# Mutating a minibinder against a DUF4262 protein

The target was a DUF4262 domain-containing protein from Actinomycetes.

Target sequence: MCFECENRDRSGFLDRLRGGVAARGWLVQGVERTGPYPSWAYTIGLSGYGLPELVVTGLPILAAGTLLNAMAAHVLHDSPPGPGDRIPLDDGRLLEVVELAEPSAHLVFAAALYGPEIRALQVVHADAKGRFPWSPDYRDGRAGQPVLGPRHAH

Starting binder: EFNFFTFSGFKEQIKILLEYLKGEVSDEIYEEIKKEIEELLKDEDIDPFDLSEKVHKIIKEKLKKEQ

Predicted complex (target, then binder):
């Protein structure tokens, strides 16, 4: 049997997630795009350290994985960011943190491992002109980054 | 290093969630949840983030009634 076929088999999938988290500290779960809806990713395993899981939408899968792995490593060694915090990336882009309203609705495998009380933070990235999805001119009106919680009130 | 794991789509994740639920609720509540979710999954054009919110609401409401 191929490894990918076994990873999609219901009987062993959650056990493989548990094993991967135990071996690596966390995993990144990617979800490929569905028609016009963008790909996205989330972490599985930060809950085991008492930390929120991390989420990004609207990035290609490899870019999402790179970003979330770097942020997870950072969060394990420092405090996690709070909702509303702004984080500059090395490439000049800006992130703003949003707490998910219903993490267990979206991070289904993290919720399966850790229960419905998980917390999650989405890192919402600005476009090339520094605009965020809650701005009506974000990406010149093209959308493409679903925000899974309310923007933090400042 | 990447610890990376992907699925081909959001509907696949929901089907795995259903199998997880099978042992967590009564058989009667499981079948009600399954029926409603399978109806939602027939919509090929549904926004997957809207789908996940609807699935979550169905499960949450059915678990409340069992209590």
């Amino acid at each position: 049997m191929c490894f990918e076929c076994e990873n999609r088999d219901r009987s062993g999938f959650l056990d493989r997630l548990r094993g991967g988290v135990a071996a690596r500290g966390w995993l990144v779960q990617g979800v490929e795009r569905t028609g016009p809806y963008p790909s996205w990713a989330y972490t599985i395993g930060l809950s085991g350290y008492g930390l929120p899981e991390l989420v990004v939408t609207g990035l290609p899968i490899l870019a999402a994985g790179t970003l979330l792995n770097a942020m997870a490593a950072h969060v394990l060694h420092d405090s996690p960011p709070g909702p509303g915090d702004r984080i500059p990336l090395d490439d000049g882009r800006l992130l703003e943190v949003v707490e998910l309203a219903e993490p267990s609705a979206h991070l289904v495998f993290a919720a399966a491992l850790y229960g419905p009380e998980i917390r999650a933070l989405q890192v919402v990235h600005a476009d090339a002109k520094g605009r965020f999805p809650w701005s009506p001119d974000y990406r010149d009106g093209r959308a493409g980054q679903p925000v899974l919680g309310p923007r933090h009130a400042h | 290093e990447f610890n990376f794991f992907t699925f081909s789509g959001f509907k696949e994740q929901i089907k795995i969630l259903l199998e997880y639920l099978k042992g967590e609720v009564s058989d009667e509540i499981y079948e009600e949840i399954k029926k409603e979710i399978e109806e939602l999954l027939k919509d090929e054009d549904i926004d997957p983030f809207d789908l996940s919110e609807k699935v979550h609401k169905i499960i949450k409401e059915k678990l409340k009634k069992e209590q």

All structures and effects on binding were computed, not measured, and reflect how a structure prediction model judged the interface.

## The helical face and the neighboring strand

The first mutant combined F10D and E53N. In the starting binder, F10 lay against target V31 and W40, and E53 hydrogen-bonded to target H106. The pair produced weaker predicted binding, and the binder could not be placed reliably. Putting a charge beside nonpolar side chains may have been costly, though either mutation could have been responsible.

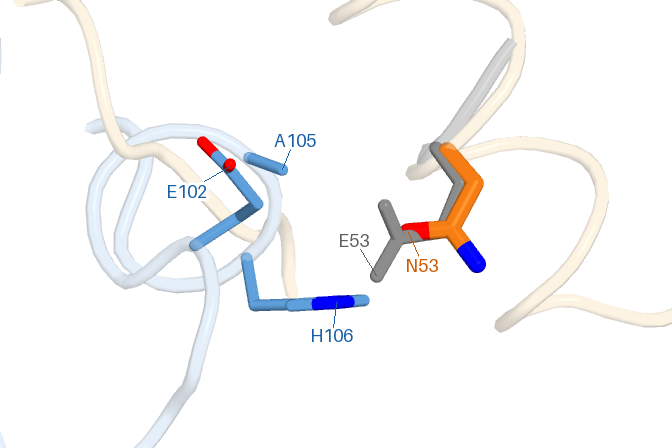
E53N overlaid on the earlier pose, with the old side chain gray, the new one orange, and target E102, A105 and H106 blue. Only one of the repeated predictions is pictured each time, with dashes for its possible hydrogen bonds; the text counts only contacts that most of the models share.

F7N and Q13F came next. Binder F7 grazed target Q29, G30 and E32, while binder Q13 hydrogen-bonded to target Y42 and touched F109. Set against the starting design, modelled affinity came out behind, with no dependable bound structure. Phenylalanine cannot make glutamine's side-chain hydrogen bond, which offered one explanation, and losing the ring at position 7 offered another.

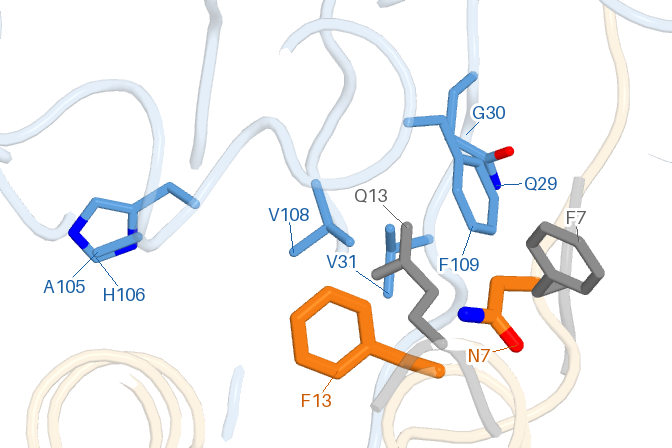
F7N and Q13F with target Q29, G30, V31 and F109.

Y20W enlarged a ring resting on target L14 and A112, and E53Y replaced the partner of target H106. Together they weakened predicted binding and left the binder's placement uncertain. Both added bulk, which one or both sites may have been unable to accommodate.

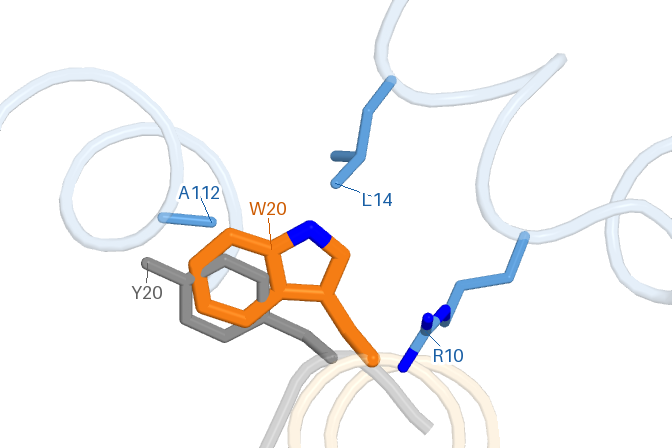
Y20W with target R10, L14 and A112.

F10L was tried alone, changing the ring beside target V31 and W40. Binding dropped, per the model, and no trustworthy complex emerged. Since leucine is also nonpolar, this position probably depended on phenylalanine's size or flat shape as well as its hydrophobicity.

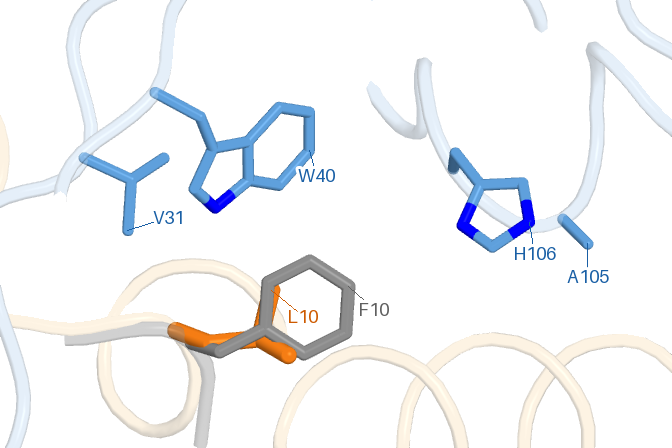
F10L with target V31, W40, A105 and H106.

## The N-terminal loop and strand

N3I altered a loop residue that touched target R24, hydrogen-bonded to the backbone of W26 and paired its own backbone with V28. The prediction was favorable, and this mutant became the current lead. Binder I3 kept the target R24 and V28 contacts, gave up the W26 bond and gained L27. Nonpolar contact apparently outweighed a hydrogen bond, which is plausible where water competes for polar groups.

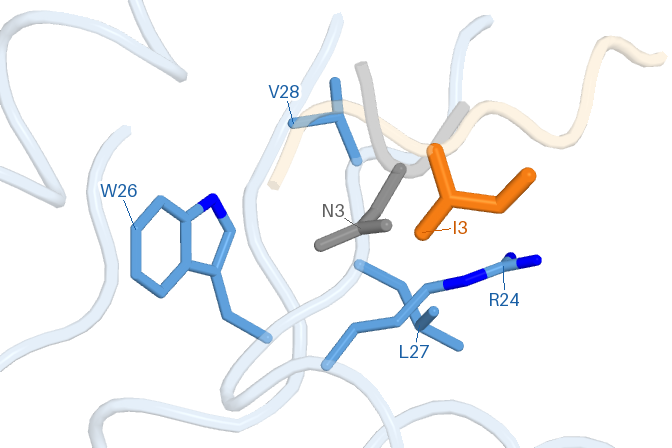
N3I with target R24, W26, L27 and V28.

I3D put a charge at that same site, and F7Y added a hydroxyl to a ring now lying against target Q29 and F109. Predicted binding worsened. The binder shifted, its D3 only skimming target R24 and L27, while its Y7 met target I61 and lost the backbone bonds F7 had made to target G30 and E32. Either mutation might have unsettled the strand pairing.

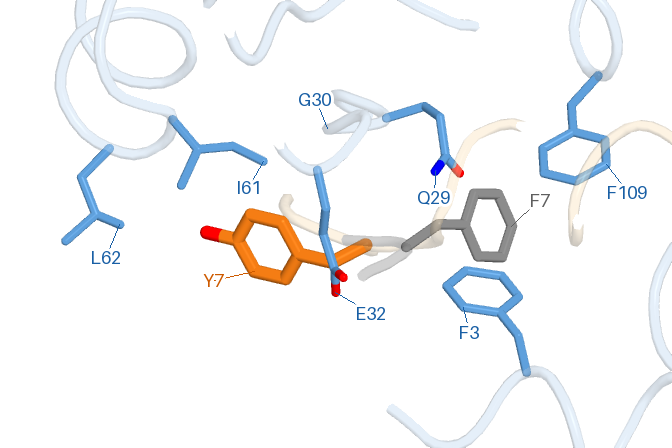
F7Y with target Q29, G30, E32, I61 and F109.

## The helices and the aromatic center

Q13Y was paired with S52N. In the current lead, Q13 hydrogen-bonded to target Q29 and touched V108, while binder S52 hardly reached target A105 and H106. Computed affinity came out ahead, and both mutations were kept.

Binder Y13 nestled among target V31, W40, Y42, V108 and F109, hydrogen-bonding to Y42 and the backbones of H106 and V108. Binder N52 formed a hydrogen bond with target H106. Tyrosine seemed well suited to a nonpolar pocket containing polar partners, although the gain could not be divided between the mutations.

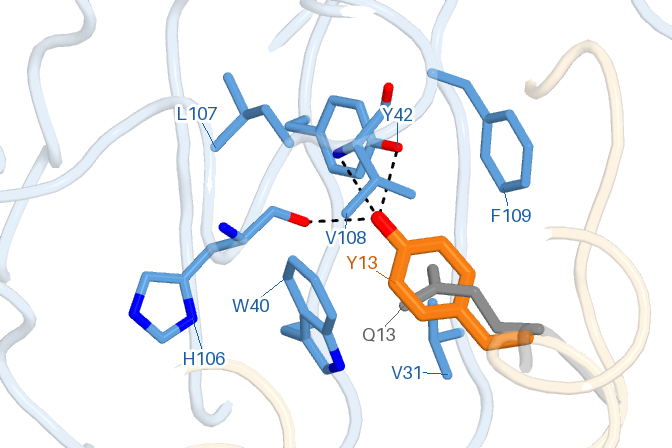
Q13Y with target V31, W40, Y42, H106, V108 and F109.

E19K and E24Q changed two acids on the first helix. Binder E19 brushed target R10, while binder E24 formed a salt bridge with that arginine and sat near the like-charged target E4. The pair produced far weaker predicted binding, with no reliable placement. Removing negative charge and adding lysine near an arginine probably turned attraction into repulsion.

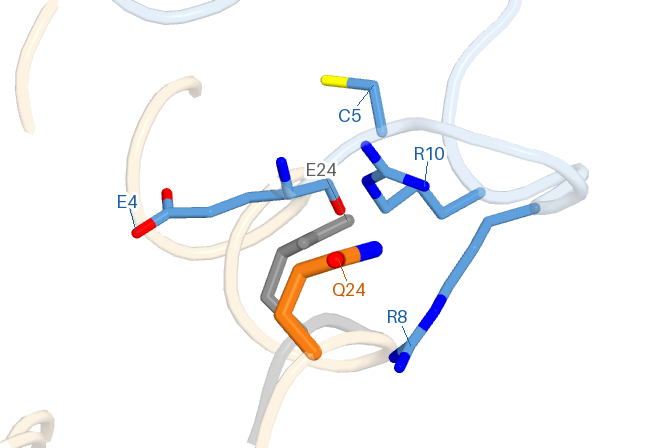
E24Q overlaid on the earlier pose, with target E4, C5, R8 and R10.

F7Y was then made alone. Binder F7 now sat among target F13, Q29, V31 and F109, with backbone bonds to G30 and E32. The mutation sharply weakened modelled binding, and the bound arrangement became uncertain. A hydroxyl needs both room and a hydrogen-bond partner, and this largely nonpolar site may have lacked them.

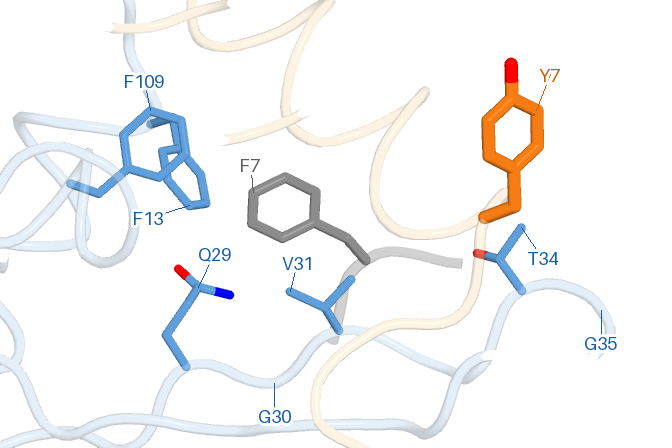
F7Y overlaid on the earlier pose, with target F13, Q29, V31 and F109.

Y13K replaced the tyrosine in the pocket around target W40 and Y42, and L17F enlarged a neighbor of target V108. Binding dropped steeply, per the model. Binder K13 retained only target V31, while binder F17 touched target V108 and F109. Losing the tyrosine's ring and hydrogen bonds was the likelier cause, though L17F was not tested separately.

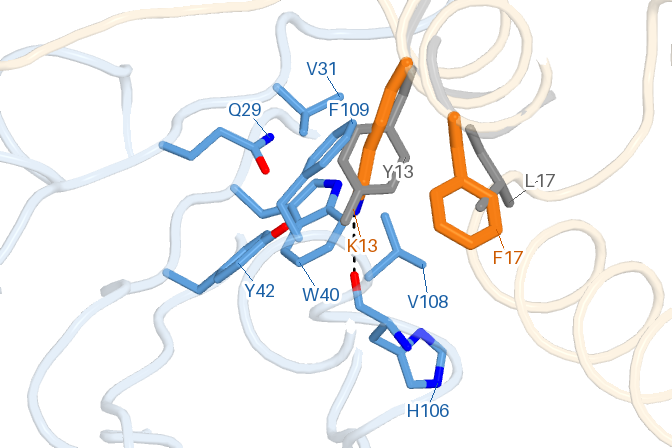
Y13K and L17F with target V31, W40, Y42, V108 and F109.

## The strand and the loops

F5G removed a ring that touched target F13, and T6V replaced a threonine lying against target G30, E32 and I61. The computed effect was favorable, and both joined the current lead. Binder G5 preserved the backbone hydrogen bonds to target Q29 and G30, binder V6 contacted target E32 and I61, and binder I3 gained target L62. Position 5 seemed to serve mainly through its backbone, and valine may have suited the target's I61 better than polar threonine did, but neither mutation was isolated.

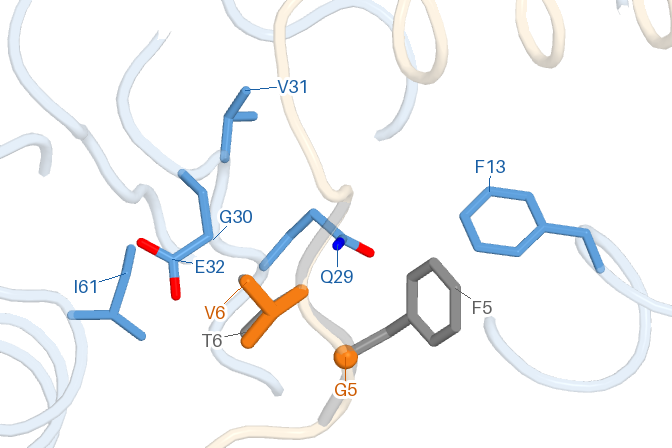
F5G and T6V with target F13, Q29, G30, E32 and I61.

I3D was next combined with D47E. Binder I3 by now contacted target V28, I61, L62 and G65, and binder D47 leaned on target Y37. Predicted binding held about level, and the current lead stayed. Binder E47 kept the Y37 contact and binder F10 also reached that target ring, while binder D3 merely brushed target V28 and N69. The contacts did not clearly explain why that loss cost so little.

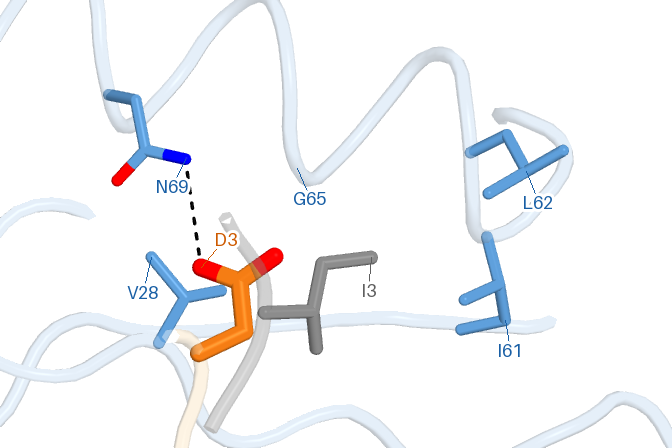
I3D with target V28, I61, L62, G65 and N69.

## The binder's aromatic side chains

F10Y came with I46D. Binder F10 touched target T34 and made a backbone hydrogen bond to it, while binder I46 only grazed target Y37. Expected affinity came out behind the current lead. Both new residues kept those contacts, though binder F49 exchanged target H106 for P38. Such small changes left the cause unclear.

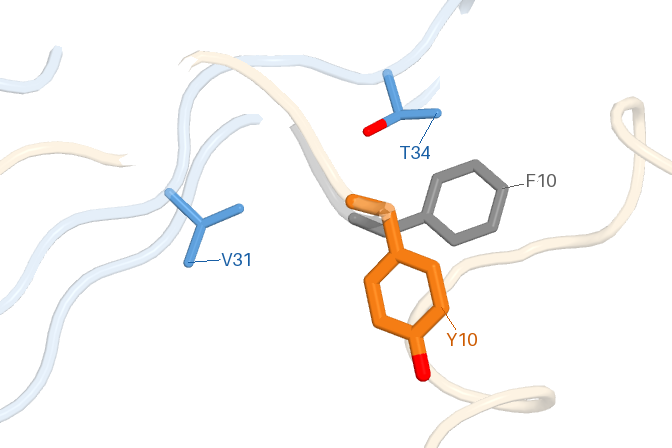
F10Y with target V31 and T34.

F10Y, beside target T34, was also paired with F49M, which replaced a ring surrounded by target W40, T57, H106, P146 and L148. This produced much weaker predicted binding and no credible complex. Flexible methionine may have filled that pocket poorly, although the accompanying F10Y prevented a firm attribution.

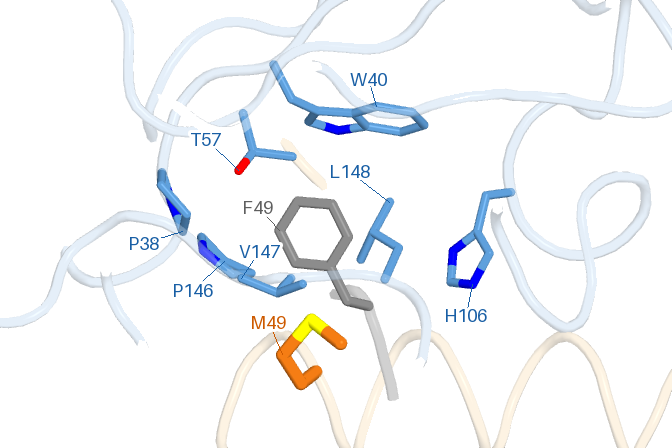
F49M with target W40, T57, H106, P146 and L148.

F7S removed the ring beside target F13, V31 and F109, and Y13F removed the hydroxyl near target Y42, H106 and V108. Together they greatly weakened computed binding. Binder S7 kept the strand pairing and hydrogen-bonded to target Q29, but lost the nonpolar contacts. The binder's F13 touched only target V108 and F109, without hydrogen bonds. Backbone pairing apparently could not make up for these combined losses.

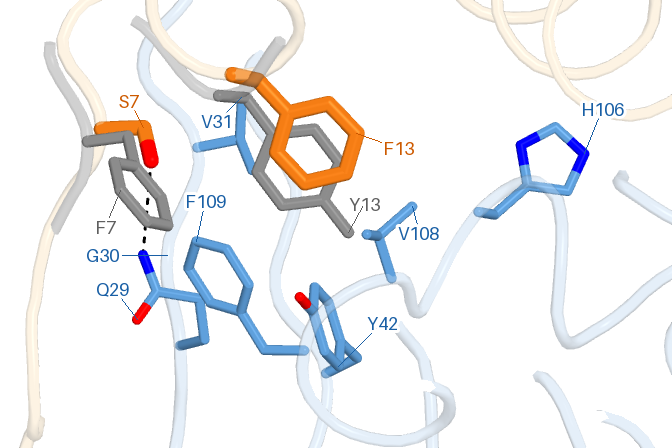
F7S and Y13F with target Q29, V31, Y42, V108 and F109.

F7Y was tried again, now alongside binder G5 and V6, with the old ring still among target F13, Q29, V31 and F109. Binding dropped, per the model. Binder Y7 kept the backbone bonds and touched target Q29 and F109, but lost F13 and V31. This again suggested a site that preferred an entirely nonpolar ring.

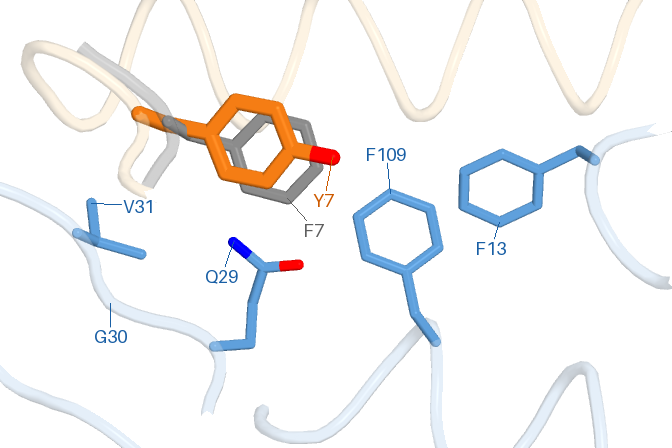
F7Y with target F13, Q29, G30, V31 and F109.

## The edge of the interface and beyond

I3D was made alone, replacing the isoleucine against target V28, I61, L62 and G65. Modelled binding worsened. Binder D3 made only glancing contact with target R24 and L27, while binder F4 left target R16 and L17 to cover V28, I61 and G65. The loop seemed to rearrange to keep the charge off a nonpolar patch. The earlier level result suggested that D47E might have offset this cost.

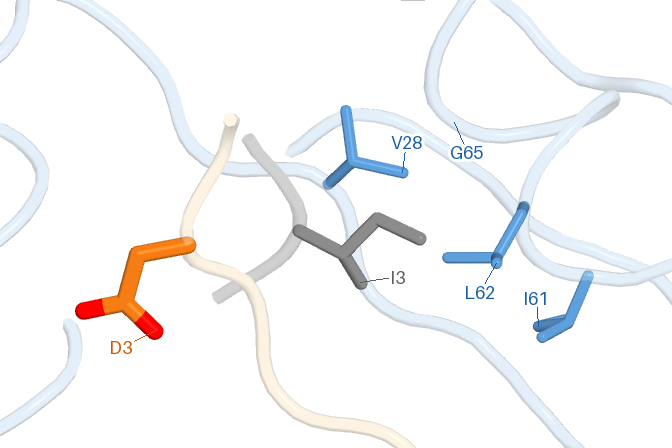
I3D with target V28, I61, L62 and G65.

D27P changed a residue in the binder's second helix that had no lasting contact with the target. It had essentially no predicted effect and was not kept. Proline made no stable contact either, so the position probably lay too far from the interface to matter.

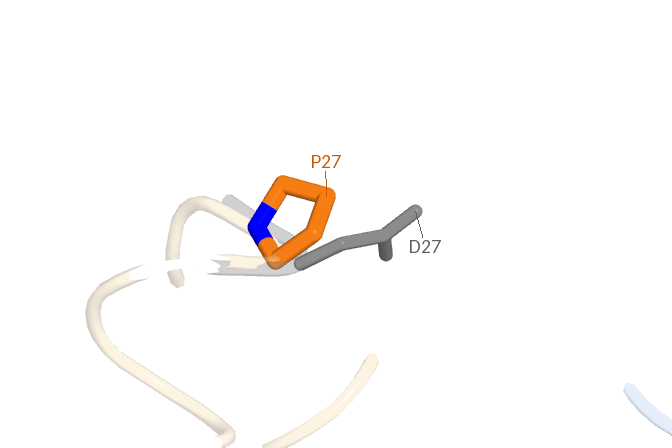
D27P, with no target residue near enough to draw.

## What the target wanted from a binder

The best design carried N3I, F5G, T6V, Q13Y and S52N. It had a confidently modelled interface and was predicted to bind far better than the starting binder.

Final binder: EFIFGVFSGFKEYIKILLEYLKGEVSDEIYEEIKKEIEELLKDEDIDPFDLNEKVHKIIKEKLKKEQ

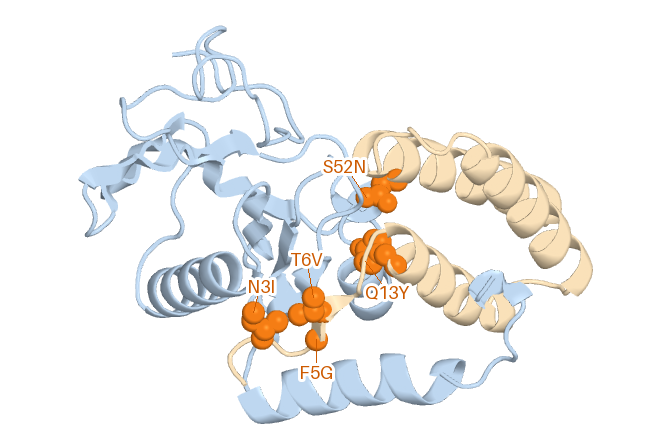
The final complex, with the target pale blue, the binder pale orange and the side chains that differ from the start as orange spheres.

The predictions favored a binder whose backbone paired with target V28, G30 and E32, flanked by nonpolar side chains. Isoleucine at position 3 and valine at 6 lay against target I61, while position 5 needed no side chain when valine followed it.

They also favored a particular ring at each aromatic site: phenylalanine at 7 against target F13, V31 and F109, phenylalanine at 10, and tyrosine at 13, where the hydroxyl found target Y42 and nearby backbone. Binder F49 beside target W40 and binder Y20 against target L14 and A112 extended this surface. The favored polar residues were binder N52 and E53 at target H106, with acids near target R10. Apart from positions 3, 7 and 10, these preferences rested on paired mutations and were less certain.

The predictions argued against adding a hydroxyl at position 7, replacing the central rings with non-aromatic side chains, introducing aspartate alone at position 3, and making the first helix more positive near target R10.